# Mutating a helical minibinder against an ArsR domain protein

The target was a bacterial regulatory ArsR domain protein from a mine drainage metagenome: MISSDNANKAVERLVDLGICTVEAINNAKTEAEKLMTPAYEARLRHLEKYLGAIAGSTRLRIIYLLSIREMCVCELESALKLSQSTTSHHLSVLEQTGILQRKRRSRRVFYILNRHRLTNDLVDILKGPGEDDI

The starting minibinder had 71 residues: DDDEDADMSPEEYARAHREFLRAVAEFLRLIREMEANGDDDDEAEDRVFRALLRVLRLFSRLYRYARRQNQ

A model of the two together, with the target as the first chain:
Amino acid sequence: MISSDNANKAVERLVDLGICTVEAINNAKTEAEKLMTPAYEARLRHLEKYLGAIAGSTRLRIIYLLSIREMCVCELESALKLSQSTTSHHLSVLEQTGILQRKRRSRRVFYILNRHRLTNDLVDILKGPGEDDI
Amino acid sequence: DDDEDADMSPEEYARAHREFLRAVAEFLRLIREMEANGDDDDEAEDRVFRALLRVLRLFSRLYRYARRQNQ
């Protein structure tokens, strides 16, 4: 199943971020078209959603705050100076990436950054598929 | 203003771009060292995580700039 949605945009964003050259991306596009599968396309869409979630300035601030320690929503609201609804929205977007865990402590729900998951995800993204084979 | 890095000059972008590439290389180097030498203690994992946070900070700056240029 070929999708025109976000596969090319994800690769172009990597070029814009300086991870790859334009020529390397063009060569990779040619190779990817030969190897493109529905699973590969789904992975590229997932990576685009993932990168968009963690690159947002508010959500990156949440990641930095939670790297210090676990926090409840009210602590995040106070640190970010945002409403509960806005803060909860950002947390929901980050939860969809799988890098946040929720735990109940007494009467509060705390958010915890899964540092290993975030690290492994970024290793996978930054190495690319070919580097793992070589 | 809306974002600190939204209006980077081309020269500032190129500099941030080089910093990002160095940060990615350092992060991946630390990962390879942990794999080659076996897993070390919490200090090694913290060093890797701090390198990752630096990559994310630089990535966020470049990503927002690149997104505006592609609009």
């Amino acid at each position: 199943m070929i999708s025109s949605d976000n596969a090319n945009k994800a690769v172009e964003r990597l070029v814009d971020l300086g991870i790859c050259t334009v020529e390397a991306i063009n060569n990779a596009k040619t190779e990817a078209e030969k190897l493109m599968t529905p699973a590969y396309e789904a992975r590229l869409r997932h990576l685009e959603k993932y990168l968009g979630a963690i690159a947002g300035s508010t959500r990156l601030r949440i990641i930095y705050l939670l790297s210090i320690r676990e926090m409840c929503v009210c602590e995040l609201e106070s640190a970010l100076k945002l409403s509960q609804s806005t803060t909860s929205h950002h947390l929901s977007v980050l939860e969809q990436t799988g890098i946040l865990q929720r735990k109940r402590r007494s009467r509060r729900v705390f958010y915890i950054l899964n540092r290993h998951r975030l690290t492994n995800d970024l290793v996978d993204i930054l190495k690319g598929p070919g580097e793992d084979d070589i | 203003d809306d974002d600190e890095d939204a209006d980077m000059s081309p020269e500032e972008y190129a500099r941030a771009h080089r910093e990002f590439l160095r940060a990615v290389a350092e992060f991946l180097r630390l990962i390879r060292e942990m794999e080659a030498n076996g897993d070390d203690d919490d200090e090694a994992e913290d060093r890797v995580f701090r390198a990752l946070l630096r990559v994310l900070r630089l990535f966020s700056r470049l990503y927002r700039y690149a997104r505006r240029q592609n609009q």

The site was largely helical and hydrophobic. Binder helix 1 lay against target T119, L122, V123 and L126. Helix 2 ran from target R115, which formed a salt bridge with binder D46, past target Y64 and L60 to L51 and A55.

All structures and outcomes here were computed, and none was measured experimentally. Each candidate was made from, and compared with, the best design so far, called the reference.

## F27A and S60R

F27A with S60R ranked far worse, and the binder could not be placed reliably. Binder F27 had covered target T119, L122, V123 and L126, while S60 had hydrogen-bonded to the target's A55 backbone. Removing the ring, crowding the serine's space, or both could have been responsible.

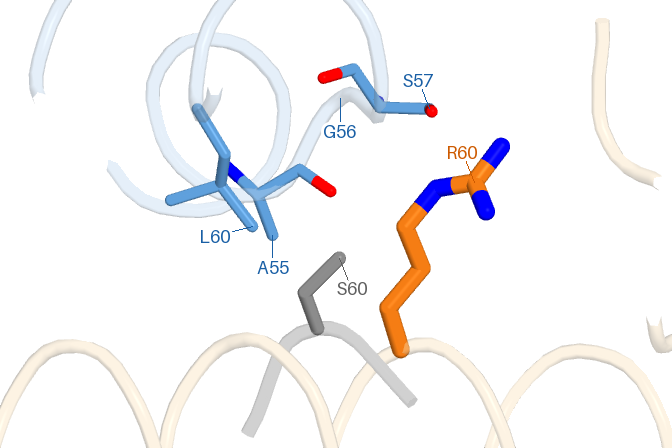
S60R beside target A55, S57 and L60, with the old side chain gray, the new one orange and target residues blue. Here and below, any dashes link polar atoms that lie close in one sampled model; the description keeps to bonds found in a majority of the models.

## F20L

F20L left predicted binding essentially unchanged. Neither side chain made lasting contact with the target, so there was probably little to gain or lose. The starting design remained the reference.

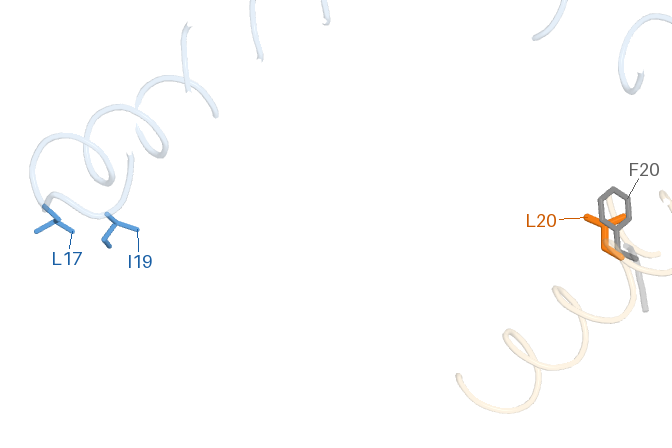
F20L with target L17 and I19.

## V24A

V24A strengthened the modelled interaction and was carried forward. Alanine still touched target L126, and binder L28 now reached that leucine too. The smaller side chain may have let helix 1 settle more snugly against it.

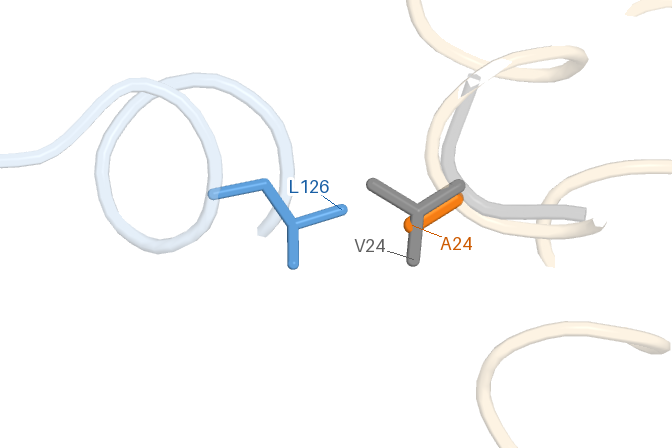
V24A beside target L126.

## L53N and L56Q

Together, L53N and L56Q sharply reduced predicted binding, leaving no dependable pose. Binder L53 had rested on target Y64, and L56 among target I54, L60 and L122. Polar amides probably suited this greasy surface poorly, since burying them costs hydrogen bonds to water.

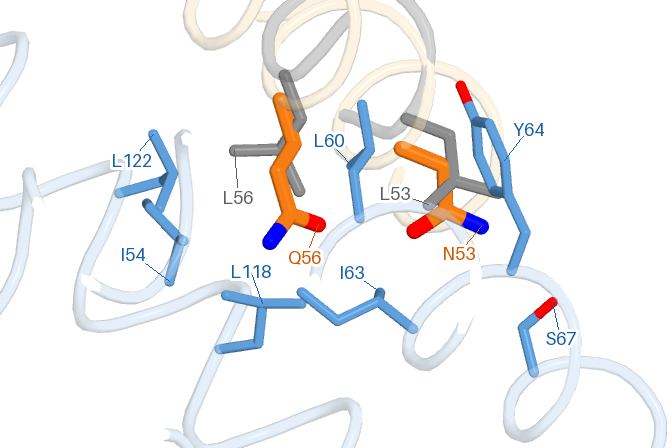
L53N and L56Q with target I54, L60, Y64 and L122.

## L53K and S60Q

The candidate carrying L53K and S60Q ranked far worse, and its placement was uncertain. Lysine brought charge where leucine had met target Y64, and glutamine may have been too long to copy serine's bond to the target's A55 backbone. Their effects could not be separated.

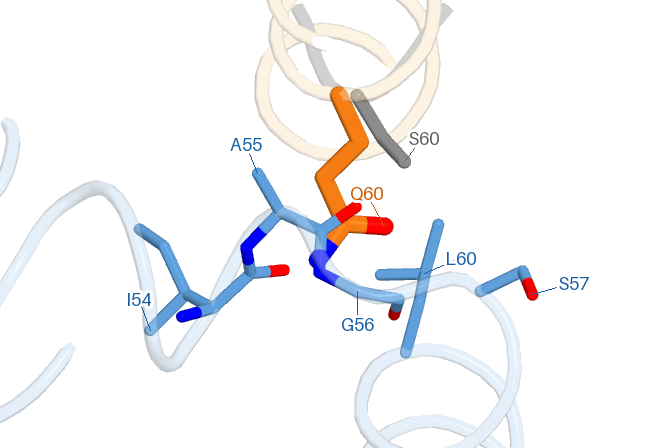
S60Q near target I54, A55 and S57.

## L28K and E45R

L28K plus E45R was expected to reduce affinity greatly. Lysine hydrogen-bonded to the target's L126 backbone but gave up leucine's contact with target V123. Binder E45 had only grazed target R115 and H116, and arginine found no steady partner. The binder shifted, separating its A24 from target L126 and its F27 from target L122. The new bond apparently did not repay the lost packing.

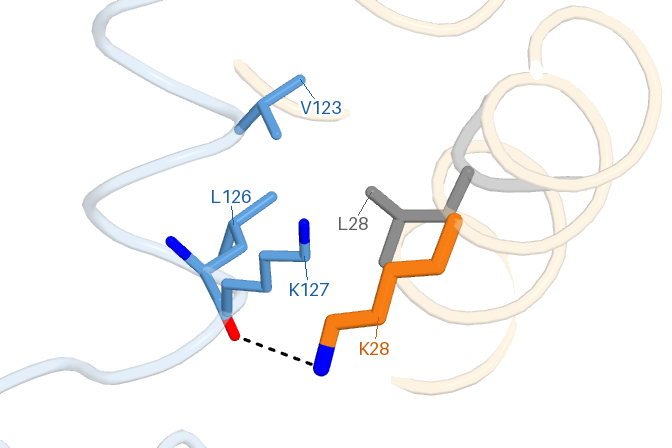
L28K with target V123, L126 and K127.

## L28Q and L53T

With L28Q and L53T, the modelled interaction became much weaker and no convincing complex emerged. The leucines had covered target V123 and L126 from helix 1 and target Y64 from helix 2, so both helices probably lost hydrophobic support.

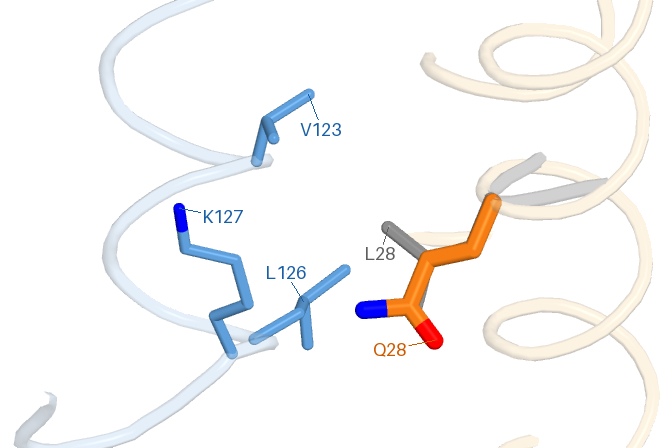
L28Q with target V123, L126 and K127.

## F27Y

F27Y alone ranked far worse, with no reliable pose. Tyrosine added only a hydroxyl to the ring that had nestled among target T119, L122, V123 and L126. That pocket likely lacked either the room or a suitable hydrogen-bond partner for it.

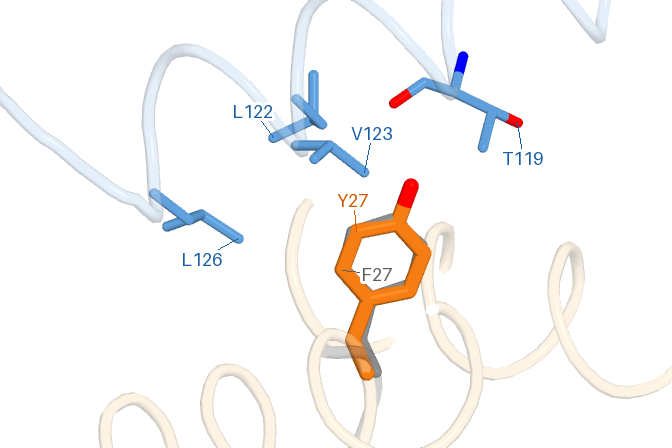
F27Y among target T119, L122, V123 and L126.

## A24L and L53P

Predicted binding fell steeply with A24L and L53P, and the binder's position became uncertain. Leucine may have crowded target L126, where alanine had fitted. Proline, which lacks a backbone NH, may have disrupted helix 2 opposite target Y64.

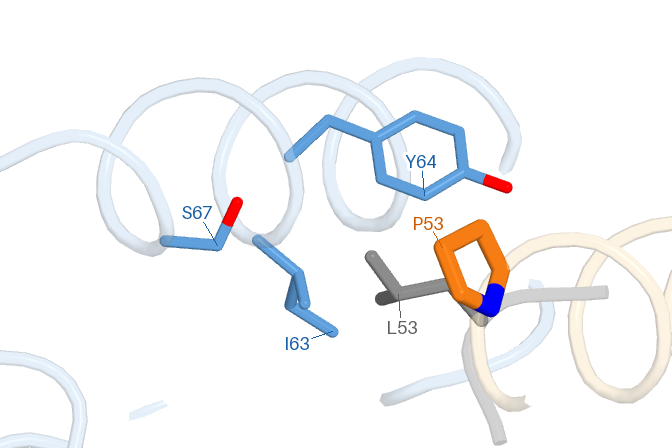
L53P near target I63, Y64 and S67.

## A24T and R57A

A24T with R57A ranked about level with the reference and was not kept. Threonine preserved the contact with target L126. Binder R57 had packed against and hydrogen-bonded to target Y64, whereas alanine merely brushed target L60 and Y64. That bond seemed dispensable, unless threonine compensated for it.

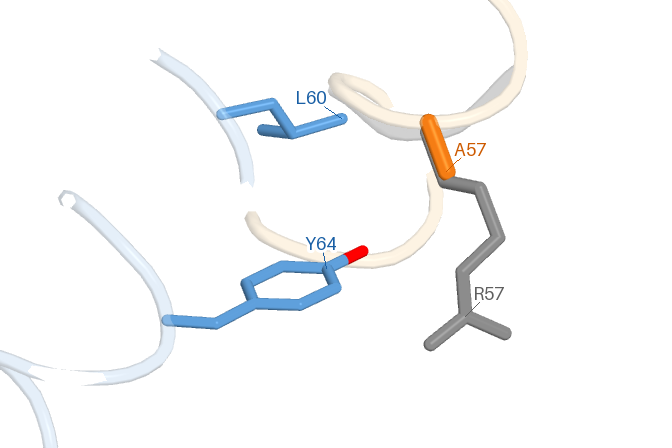
R57A beside target L60 and Y64.

## F59E and R64Q

F59E and R64Q greatly weakened the modelled interaction, giving no trustworthy pose. Binder F59 had lain on target L51 and A55, and R64 had hydrogen-bonded to the target's A55 backbone. A carboxylate on that nonpolar patch was plausibly costly, though losing arginine may also have mattered.

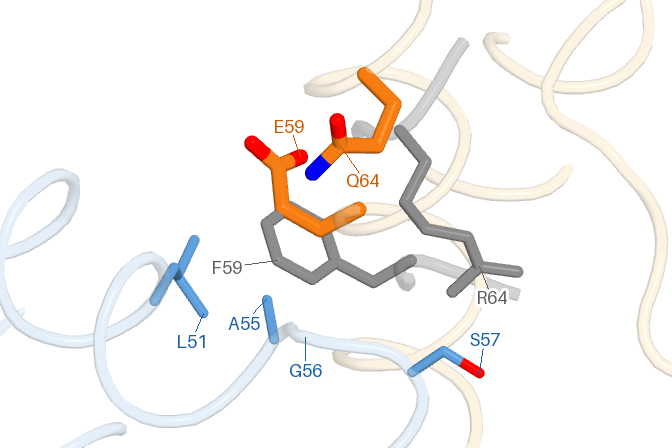
F59E and R64Q with target L51, A55 and S57.

## D1N and E45Y

The D1N and E45Y candidate ranked far worse. Binder position 1 had no steady contact before or after. Tyrosine packed against target R115 and H116 and hydrogen-bonded to their backbones, where glutamate had hardly reached. These added contacts did not explain the drop.

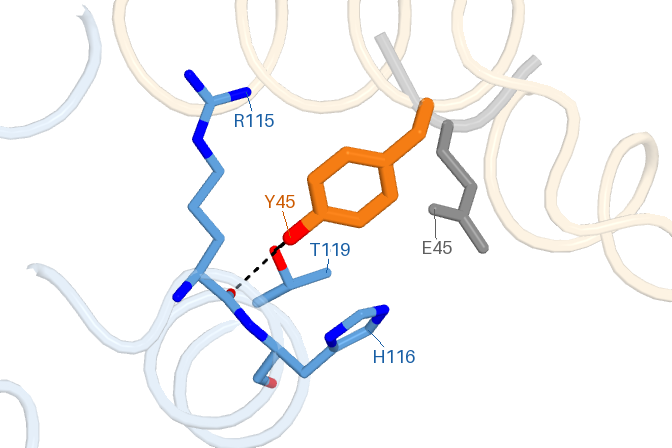
E45Y near target R115, H116 and T119.

## L53F and L56E

Combining L53F with L56E was expected to reduce affinity severely, and the complex could not be modelled with confidence. Phenylalanine kept a hydrophobic group opposite target Y64. Glutamate put a charge where leucine had met target I54, L60 and L122, making it the likelier cause on chemical grounds.

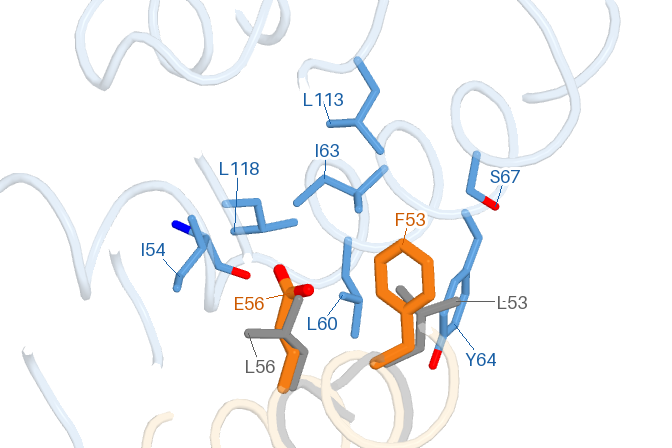
L53F and L56E with target I54, L60, I63 and Y64.

## I31V and F59H

I31V and F59H improved predicted binding, and both joined V24A in the reference. Valine retained the contact with target V123. Histidine kept a ring against target L51 and A55 while adding a hydrogen bond to the L51 backbone. That bond was a plausible source of the gain, but neither mutation was tested alone.

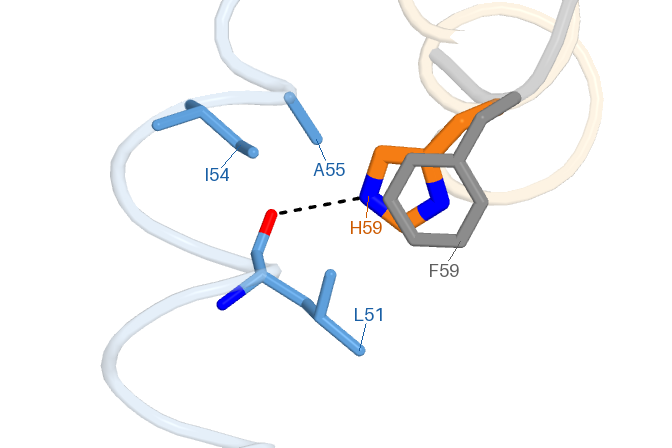
F59H beside target L51, I54 and A55.

## D1S and R57F

D1S with R57F made the modelled interaction far weaker. Binder position 1 remained unengaged, and phenylalanine only skimmed target L60, where arginine had skimmed L60 and Y64. The pose moved: binder V55 gained target L122, but H59 lost its hydrogen bond, and both H59 and Y63 left target A55. Since alanine had been tolerated at position 57, the bulky ring seemed a likelier problem than the missing arginine.

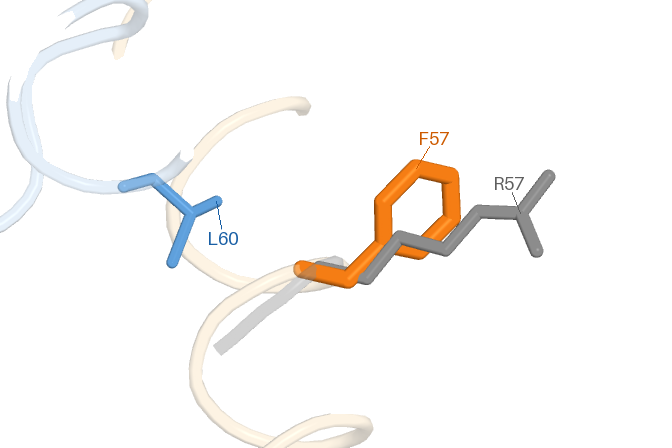
R57F near target L60.

## A14R and L21R

A14R and L21R ranked better, and both were carried forward. Neither original residue had made steady target contact. Afterwards binder R14 still made none, and R21 only brushed target G18, so the contacts offered no clear explanation.

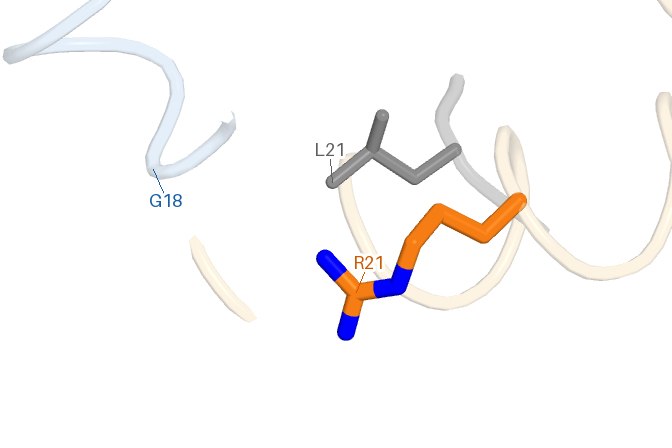
L21R near target G18.

## L28I and L62M

Predicted binding was much reduced by L28I and L62M. Isoleucine kept target V123 and K127 but lost L126, which binder F20 now touched, and binder R32 came near the like-charged target K127. Binder position 62 stayed off the interface. Isoleucine's branching near the backbone may have fitted poorly, although an indirect effect of methionine remained possible.

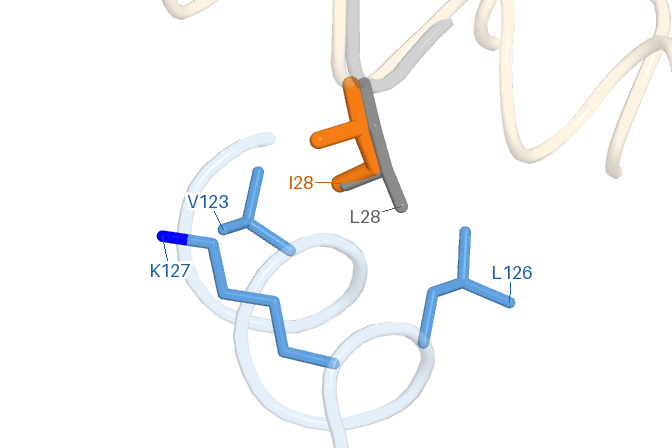
L28I with target V123, L126 and K127.

## M34F and L53F

M34F with L53F made no appreciable difference to predicted binding, so the reference stood. Binder position 34 made no steady contact either way. F53 packed against target I63 and Y64, which leucine had by then only grazed, and binder F20 gained target I19 and L126. Repulsion between binder R32 and target K127 may have offset this. The tolerance of F53 also pointed toward L56E as the problem in the earlier pairing.

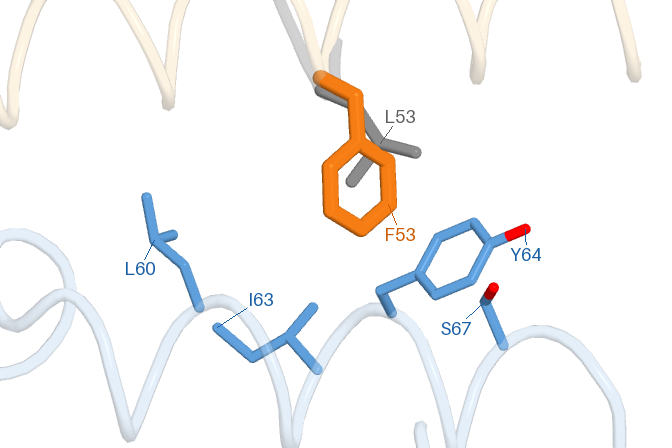
L53F near target L60, I63, Y64 and S67.

## The resulting design and what this target wants

The best design carried A14R, L21R, V24A, I31V and F59H, and ranked far better than the start, with a confidently predicted interface: DDDEDADMSPEEYRRAHREFRRAAAEFLRLVREMEANGDDDDEAEDRVFRALLRVLRLHSRLYRYARRQNQ

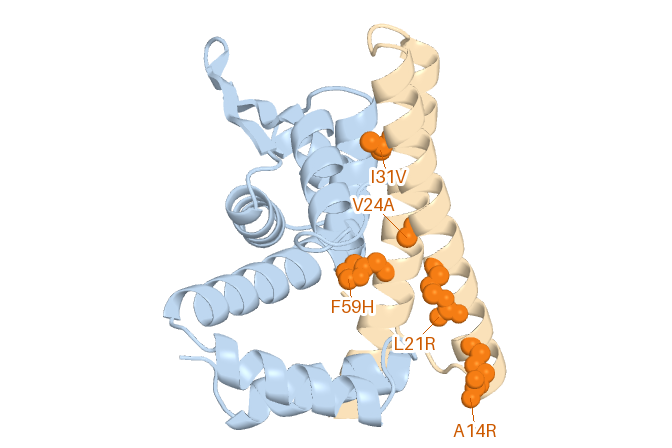
The whole complex, with the target pale blue, the binder pale orange and side chains that differ from the start as orange spheres.

The predictions favored a closely fitted hydrophobic core. On binder helix 1, that meant phenylalanine at 27 against target T119, L122, V123 and L126, leucine at 28, a small residue at 24 and an aliphatic one at 31. On helix 2, F49, L52 and L56 supplied nonpolar packing across target L113, L118, L122, I54 and L60, while position 53 accepted leucine or phenylalanine.

Around that core, the favored design used polar groups with specific partners. Binder D46 paired with target R115, and binder H17, H59 and S60 hydrogen-bonded to the backbones of target L17, L51 and A55, respectively. Binder Y63 added a ring against target G52 and A55.

The clearest thing to avoid was tyrosine at binder position 27. With the caveat that they came from paired mutations, the predictions also disfavored alanine at 27, polar or charged residues at 28, 53 and 56, isoleucine at 28, proline at 53, glutamate at 59, and bulky replacements at 24, 45, 57 and 60.